# Questions at the surface of a bacterial toxin

What is the target? It is a toxin of the RelE/ParE family from a bacterium, possibly a single domain of a longer protein. Such toxins are normally held in check by a partner antitoxin.

Target sequence: MSYTLKFAPQTKKDLKKLPVYIQKFILNSLKEFANNFSNEYEAELIKTGKIKKLKGEWEGFYRLRLRTYRVIYQKNANELVILIIRISHRKNIYL

What is being changed? A small helical protein of 89 residues, the binder. Its first form is the first reference, the design against which each mutant is compared.

Starting binder sequence: MSEKERKDREFLESLSFPGLIELAVIHVALMLGRVDVTEEEAKEEVDEEKARKNLRSLEFSEEDIEFMLEVVEAVRKSKSKEEVLRRLQ

Predicted structure:
Amino acid sequence: MSYTLKFAPQTKKDLKKLPVYIQKFILNSLKEFANNFSNEYEAELIKTGKIKKLKGEWEGFYRLRLRTYRVIYQKNANELVILIIRISHRKNIYL
Amino acid sequence: MSEKERKDREFLESLSFPGLIELAVIHVALMLGRVDVTEEEAKEEVDEEKARKNLRSLEFSEEDIEFMLEVVEAVRKSKSKEEVLRRLQ
Repeated sequence: MSYTLKFAPQTKKDLKKLPVYIQKFILNSLKEFANNFSNEYEAELIKTGKIKKLKGEWEGFYRLRLRTYRVIYQKNANELVILIIRISHRKNIYL
Repeated sequence: MSEKERKDREFLESLSFPGLIELAVIHVALMLGRVDVTEEEAKEEVDEEKARKNLRSLEFSEEDIEFMLEVVEAVRKSKSKEEVLRRLQ
């Protein structure tokens, strides 16, 4: 089963700040991520450092690395949804 | 130059040289229709006709396509951010 990709309102704002070619690259990458998503896939990406489980005020969320961009997401396995919360450039992700 | 082109140039000026290299990789990924392009692959000379065809299928404007090709070429030929920006003047 594949996960449905959904975007929080703030994510739409995050994307509009970026040049269109970055937006298209991020969207293509996220579509591939959701299509391949499983607990085993996520665990493998955590092992390699492409995903980090967040701490502090972001506890319960995950950060996916897409080149120089960082994507914060939450998953709902019951609904098979990956919810994209924030997208930022590396300079800004550590606020 | 257009307002969009000016904003794109300002974005480039905000990046470090490693950031410009990563941007070039992202451009080449779009030109090749892939998400997994390496830095080494992005340093290869691009088949411009194929790149233009792929970028048009992604609905980029001709203005965007020309700028993207210029950025990739400038980064490929440069060893510093200053050199990249000079080539894009």

How is binding judged? Every structure and every verdict below is computed; none is measured in the laboratory.

Where do the two proteins meet? The site centers on a target helix carrying Tyr21, Ile22, Lys24, Phe25, Asn28, Ser29 and Glu32. Beside it lie Arg67, Thr68 and Tyr69, and the chain's end around Ile93 and Tyr94. The binder's second helix supplies much of the contact: Leu23, Ile26, His27 and Leu30 meet the greasy and aromatic residues, while Glu22 forms a salt bridge with the target's Arg67.

## Glutamate in place of Gly19 and Val35

The binder's Gly19, in helix 2, has no steady contact with the target. Val35, in a loop, rests against the target's Asn28 and Ser29. Would the mutant with glutamate at both positions be a stronger or a weaker candidate for binding?

Weaker, it seems, and by a large predicted margin, so the reference stands. The model finds no reliable placement, leaving no new contacts to read. A negative charge at position 35 may be unwelcome near the target's own Glu32, but the two substitutions are not separated.

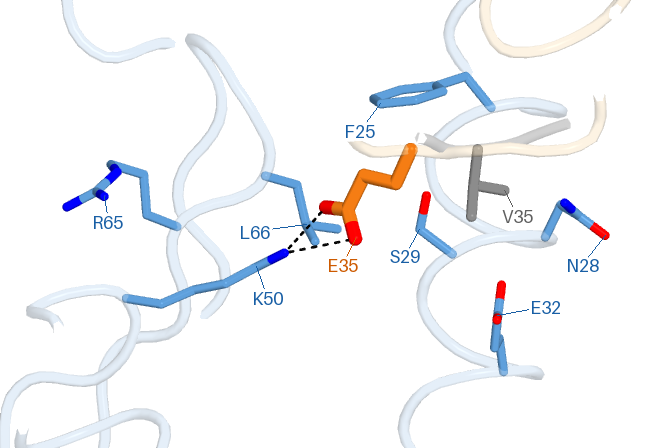
Glutamate (orange) in place of the binder's Val35 (gray), with target residues including Asn28, Ser29 and Glu32 in blue. Throughout, dashed lines are the polar contacts of just the one model drawn; the description keeps to bonds found in a majority of the models.

## Asparagine in place of Asp8, proline in place of Ala29

Asp8, in the binder's helix 1, only grazes the target's Tyr21. Ala29, in helix 2, sits against the target's Phe25. Is the mutant carrying both substitutions better, worse, or the same as the reference?

Much worse, according to the prediction, and the reference is unchanged. The mutant has no trustworthy modelled pose. Proline commonly disrupts helices, which probably hurts at position 29, though the share owed to Asn8 is unknown.

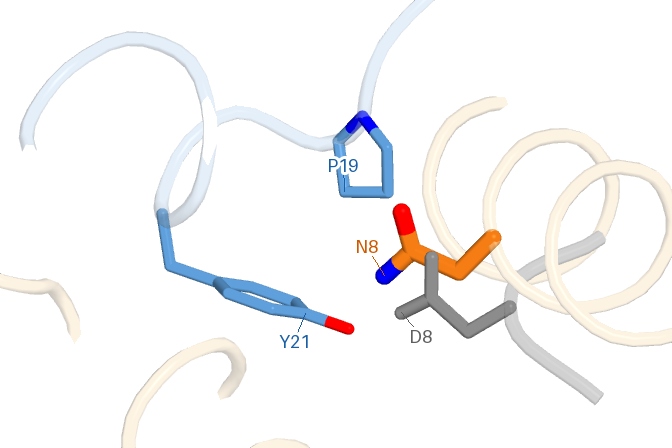
Asparagine in place of the binder's Asp8, near the target's Pro19 and Tyr21.

## Isoleucine in place of Phe11, phenylalanine in place of Val35

Phe11, in the binder's helix 1, covers the target's Pro19. Val35 again touches the target's Asn28 and Ser29. Is binding gained or reduced when both change?

Reduced, by a plain predicted margin; neither substitution is kept. Ile11 loses Pro19 and makes only slight contact with Tyr21. Phe35 reaches the target's Ser29, Glu32 and Leu66, but not Asn28. Glu22 now also lies along Arg67, while Leu23 lets go of Ile22. Perhaps the smaller Ile11 covers less surface, but the pair leaves this open.

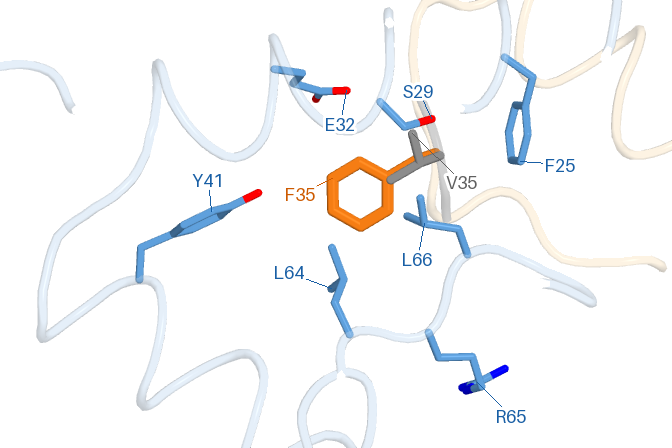
Phenylalanine in place of the binder's Val35, the old binder laid onto the new pose, with the target's Ser29, Glu32 and Leu66 among the residues drawn.

## Valine in place of Leu23, histidine in place of Val35

Leu23, in the binder's helix 2, touches the target's Tyr21 and Ile22. Val35 keeps its place by Asn28 and Ser29. Relative to the reference, is this double mutant a tighter or a looser binder?

Neither: predicted affinity is about the same, and the reference is retained. Val23 keeps Tyr21 but loses Ile22. His35 meets the target's Phe25, Ser29 and Glu32, adding a hydrogen bond to Glu32, and Glu22 gains one to Thr68. The new polar contacts may offset the smaller side chain at 23.

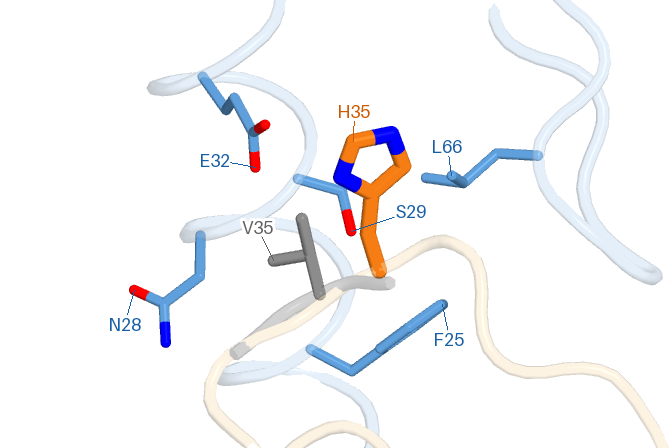
Histidine in place of the binder's Val35, near the target's Phe25, Asn28, Ser29, Glu32 and Leu66.

## Phenylalanine in place of Glu22, alanine in place of Leu30

Both residues lie in the binder's helix 2. Glu22 forms the salt bridge with the target's Arg67 and touches Thr68; Leu30 covers Tyr21, Lys24 and Phe25. A colleague thinks this mutant binds more poorly than the reference. Is that so?

Yes, the colleague's view matches the prediction, and the gap is large. The reference carries on without these changes. No dependable pose emerges. Phenylalanine cannot replace Glu22's charge, and alanine is much smaller than leucine; either loss could contribute.

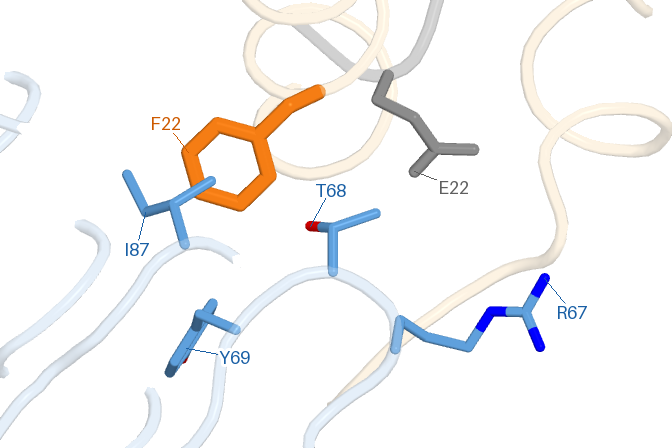
Phenylalanine in place of the binder's Glu22, near the target's Arg67, Thr68, Tyr69 and Ile87.

## Glutamine in place of Glu22, tyrosine in place of Leu30

The same two binder positions change again. Glu22 still pairs with the target's Arg67 and meets Thr68, and Leu30 still covers Tyr21, Lys24 and Phe25. Would this mutant be a stronger or a weaker candidate?

Weaker, it seems, with a large predicted drop; the reference stays put. The interface cannot be modelled with confidence. Glutamine is close to glutamate in size but uncharged, so losing the salt bridge may matter. The bulkier Tyr30 changes alongside it, and the blame cannot be divided.

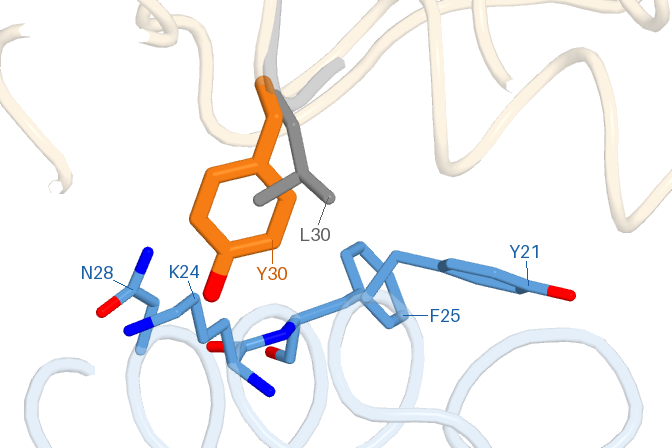
Tyrosine in place of the binder's Leu30, laid onto the earlier design's pose, near the target's Tyr21, Lys24, Phe25 and Asn28.

## Valine in place of Leu30

Here Leu30 changes alone, giving up a side chain that touches the target's Tyr21, Lys24 and Phe25. Is the valine mutant better, worse, or the same as the reference?

Worse, plainly though not drastically, in the computed comparison. Leu30 therefore remains in the reference. The mutant's pose is too uncertain to show what Val30 touches. Valine is shorter than leucine, so it probably fills this patch less well.

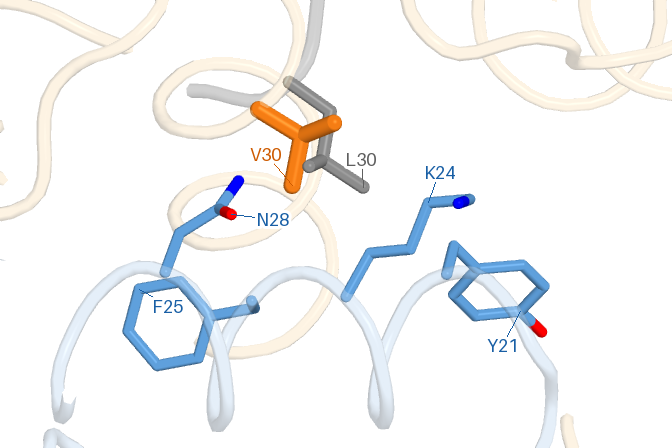
Valine in place of the binder's Leu30, near the target's Tyr21, Lys24, Phe25 and Asn28.

## Methionine in place of Leu30, glycine in place of Glu59

Leu30 is the same helix 2 residue, in contact with the target's Tyr21, Lys24 and Phe25. Glu59, in a binder loop, has no steady target contact. Is binding gained or reduced with this pair?

Gained, and by a large predicted margin: both substitutions enter the reference. Met30 touches Phe25, and Gly59 makes slight contact with Lys24. Elsewhere, the binder's Phe11 reaches Tyr21 and its Asp36 forms salt bridges with the target's Lys50 and Arg67, while Ala29 loses Phe25. The new charge pairs may help, but neither substitution can claim the gain alone.

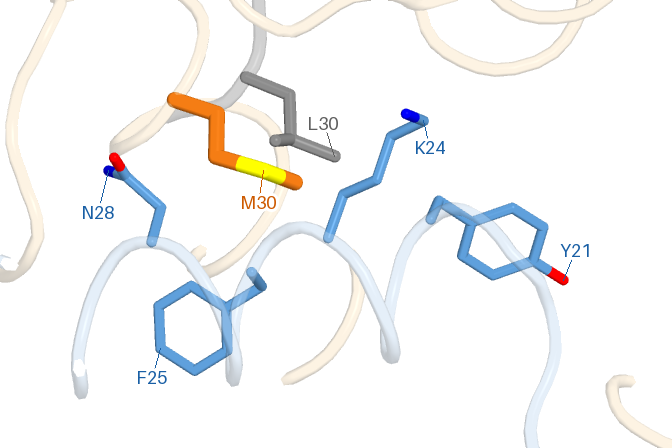
Methionine in place of the binder's Leu30, near the target's Tyr21, Lys24, Phe25 and Asn28.

## Leucine in place of His27

His27, in the binder's helix 2, lies against the target's Tyr21. Relative to the updated reference, is the leucine mutant a tighter or a looser binder?

Tighter, by a plain predicted margin, and Leu27 joins Met30 and Gly59 in the reference. Leu27 still meets Tyr21, while nearby Leu23 gives up Ile22. Leucine is less polar than histidine, which probably suits contact with an aromatic ring.

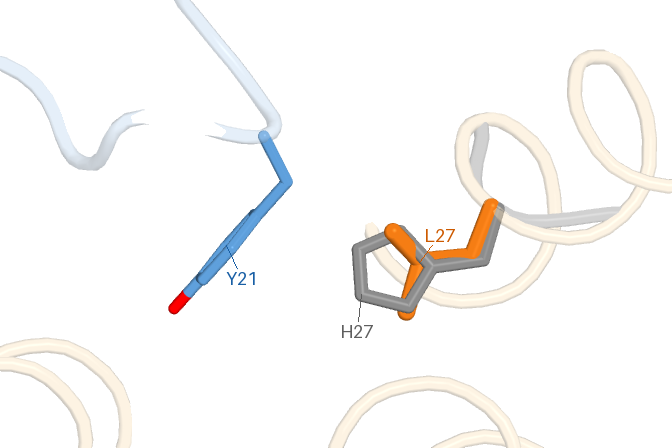
Leucine in place of the binder's His27, near the target's Tyr21.

## Leucine in place of Val35, isoleucine in place of Leu58

In the current reference, the binder's Val35 touches the target's Asn28, Ser29 and Glu32. Leu58, in helix 4, uses its backbone to hydrogen-bond to Lys24. A colleague expects this mutant to bind more poorly than the reference. Is the colleague right?

Yes, as far as the prediction goes, and by a wide margin; the reference is untouched. Leu35 keeps only Ser29. Ile58 rests on Lys24 without the hydrogen bond. The binder also loses contacts from Phe11 to Ile22 and Phe60 to Val20, plus Asp36's salt bridge with Arg67. Leu35's extra bulk may disturb the fit, but its partner could share the cost.

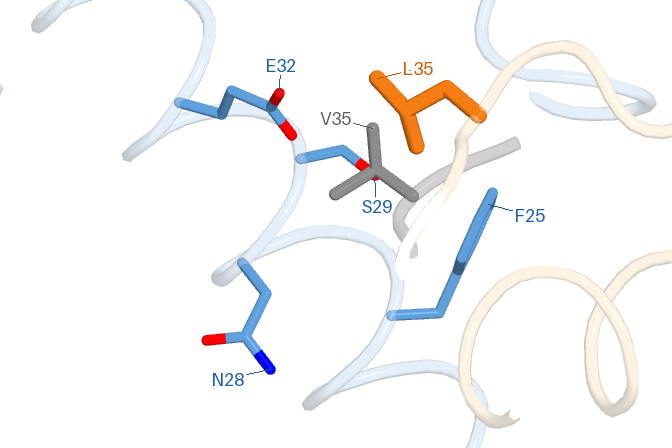
Leucine in place of the binder's Val35, near the target's Phe25, Asn28, Ser29 and Glu32.

## Valine in place of Ala29

Ala29, in the binder's helix 2, has no steady target contact in the current reference. Would valine there make a stronger or a weaker candidate?

Weaker, it seems, with a large predicted loss, so Ala29 stays. Val29 adds a faint touch on the target's Phe25. Meanwhile Val35 loses Ser29 and Glu32, and Asp36 loses its salt bridge with Arg67. The larger side chain may crowd the interface enough to disturb its neighbors.

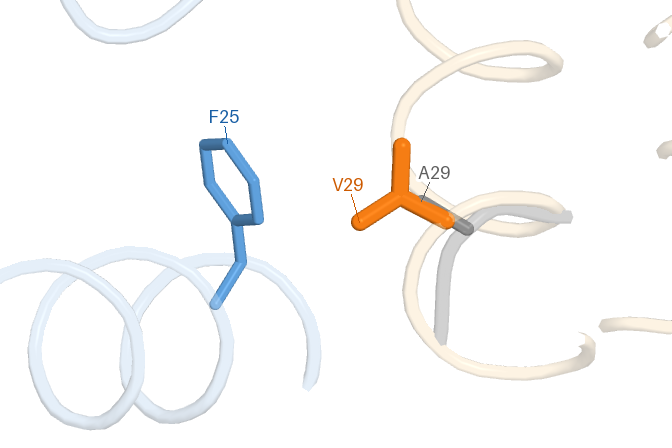
Valine in place of the binder's Ala29, near the target's Phe25.

## Phenylalanine in place of Leu15

Leu15, in a binder loop, touches the target's Ile93 and Tyr94. Is the phenylalanine mutant better, worse, or the same as the reference?

Much worse, by prediction; Leu15 is retained. Phe15 keeps Tyr94 but loses Ile93. Leu58 gains Asn28, and Asp64 gains contact and a hydrogen bond with Tyr21. Against that, Leu23 and Leu27 both lose Tyr21, and Ile26 loses Tyr69. The bulkier ring may fit poorly here, at the expense of the helix 2 contacts.

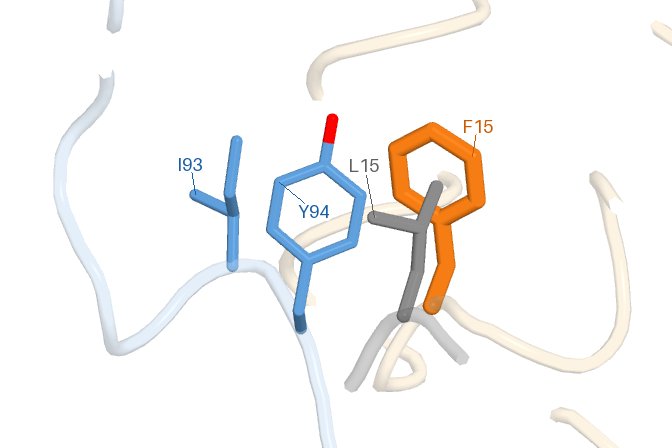
Phenylalanine in place of the binder's Leu15, near the target's Ile93 and Tyr94.

## Valine in place of Ala29, isoleucine in place of Leu58

Ala29 has no steady target contact, and Leu58's backbone hydrogen-bonds to the target's Lys24. Is binding gained or reduced when both change?

Reduced, again by a large predicted margin, and the reference holds. Val29 lightly touches Phe25; Ile58 rests on Lys24 but loses the hydrogen bond. Val35 loses Ser29 and Glu32, and Asp36 loses Arg67. Valine at 29 brings those same neighboring losses on its own, so the added effect of Ile58 remains unclear.

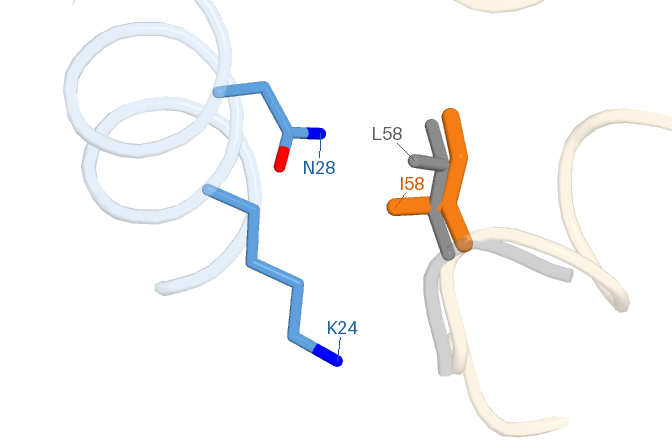
Isoleucine in place of the binder's Leu58, near the target's Lys24 and Asn28.

## Glutamate in place of Leu23 and Ile26

Both residues belong to the binder's helix 2. Leu23 touches the target's Tyr21; Ile26 meets Ile22, Phe25, Arg67 and Tyr69. Relative to the reference, is the double glutamate mutant a tighter or a looser binder?

Looser, and the predicted difference is large. Neither change is adopted. The binder settles into a different pose, where Glu23 hydrogen-bonds to Tyr21 and Glu26 contacts and hydrogen-bonds to Thr68 and His89. Two charges in place of two greasy side chains probably suit this largely nonpolar patch badly, new hydrogen bonds notwithstanding.

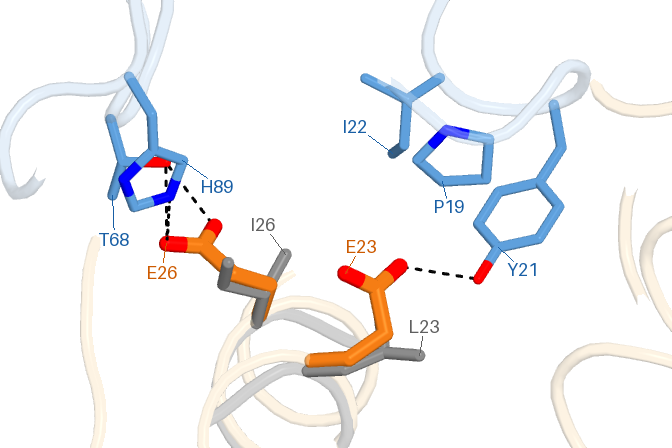
Glutamate in place of the binder's Leu23 and Ile26, the old binder laid onto the new pose, near the target's Tyr21, Ile22, Thr68 and His89.

## Arginine in place of Ser16, threonine in place of Ile26

Ser16, in a binder loop, hydrogen-bonds through its side chain to the backbone of the target's Asn92 and Ile93, and backbone to backbone with Ile93. Ile26 meets Ile22, Phe25, Arg67 and Tyr69. A colleague believes this mutant binds more poorly than the reference. What does the model say?

It sides with the colleague: binding is predicted to be far weaker, and the reference keeps both residues. No pose is clear enough to interpret. Arginine is much larger than serine, and threonine more polar than isoleucine; both may hurt, in unknown proportion.

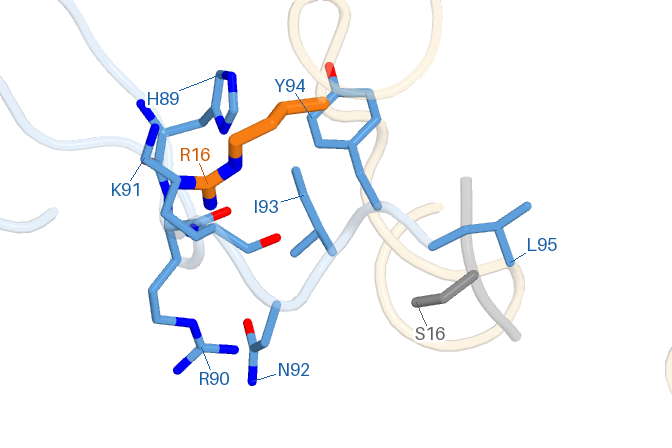
Arginine in place of the binder's Ser16, laid onto the earlier design's pose, near the target's Asn92, Ile93 and Tyr94.

## Tryptophan in place of Ile26

Ile26 now changes alone, from the side chain that meets the target's Ile22, Phe25, Arg67 and Tyr69. Would tryptophan make a stronger or a weaker candidate?

Weaker, it seems, by a large predicted margin, and Ile26 stays. The mutant's placement is unreliable, so its contacts cannot be described. Tryptophan is nonpolar but far bulkier than isoleucine, and probably too large for this spot.

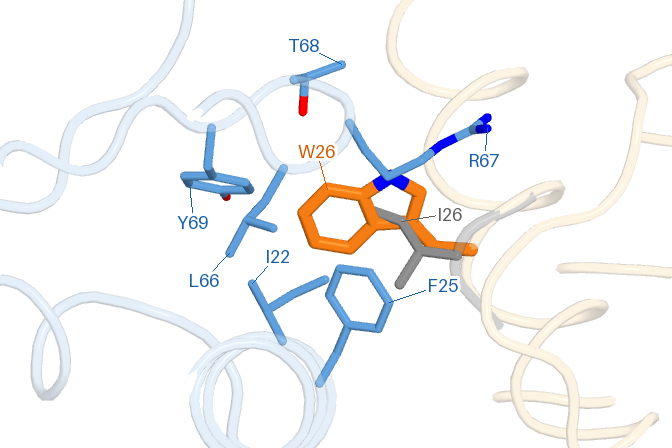
Tryptophan in place of the binder's Ile26, near the target's Ile22, Phe25, Arg67 and Tyr69.

## The design that remains

Which design is the overall best? It is the reference with methionine in place of Leu30, glycine in place of Glu59 and leucine in place of His27. It is predicted to bind far more strongly than the starting design.

Final binder sequence: MSEKERKDREFLESLSFPGLIELAVILVAMMLGRVDVTEEEAKEEVDEEKARKNLRSLGFSEEDIEFMLEVVEAVRKSKSKEEVLRRLQ

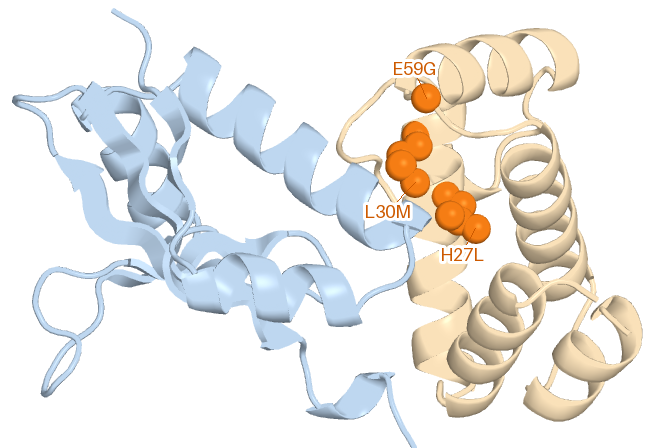
The whole final complex, with the target in pale blue, the binder in pale orange and the side chains that differ from the start as orange spheres.

## What this target wants from a binder

Which positions carry the interface? The predictions favor a nonpolar stripe on the binder's helix 2, facing the target's Tyr21, Ile22, Phe25 and Tyr69. Leucine at 27 beats histidine on its own. Isoleucine at 26 is best kept: tryptophan alone costs a great deal, and glutamate and threonine fail in pairs. At 30, valine alone is worse than leucine, while methionine succeeds only in company with Gly59, so its own share is unproven. Position 23 seems to tolerate valine, at least beside His35.

Where does size matter most? Position 29 favors small alanine, since valine alone is costly. Leu15, by Ile93 and Tyr94, should not become phenylalanine. At 35, no replacement improves on valine; histidine breaks even alongside Val23, while glutamate, phenylalanine and leucine all appear in weaker pairs.

Where do charge and polarity belong? Acidic Glu22 and Asp36 suit the target's basic Arg67, and Asp36 also pairs with Lys50. Both losing substitutions at 22 came with changes at 30, and Asp36 was never replaced, so this is a sensible preference, not an isolated result. Small, polar Ser16 matches the backbone at Asn92 and Ile93, though it was tested only together with a change at 26. Leu58 is also worth keeping, with similar doubt.

What should be avoided? Chiefly, charge within the nonpolar stripe, added bulk at 15, 26 and 29, and proline inside helix 2.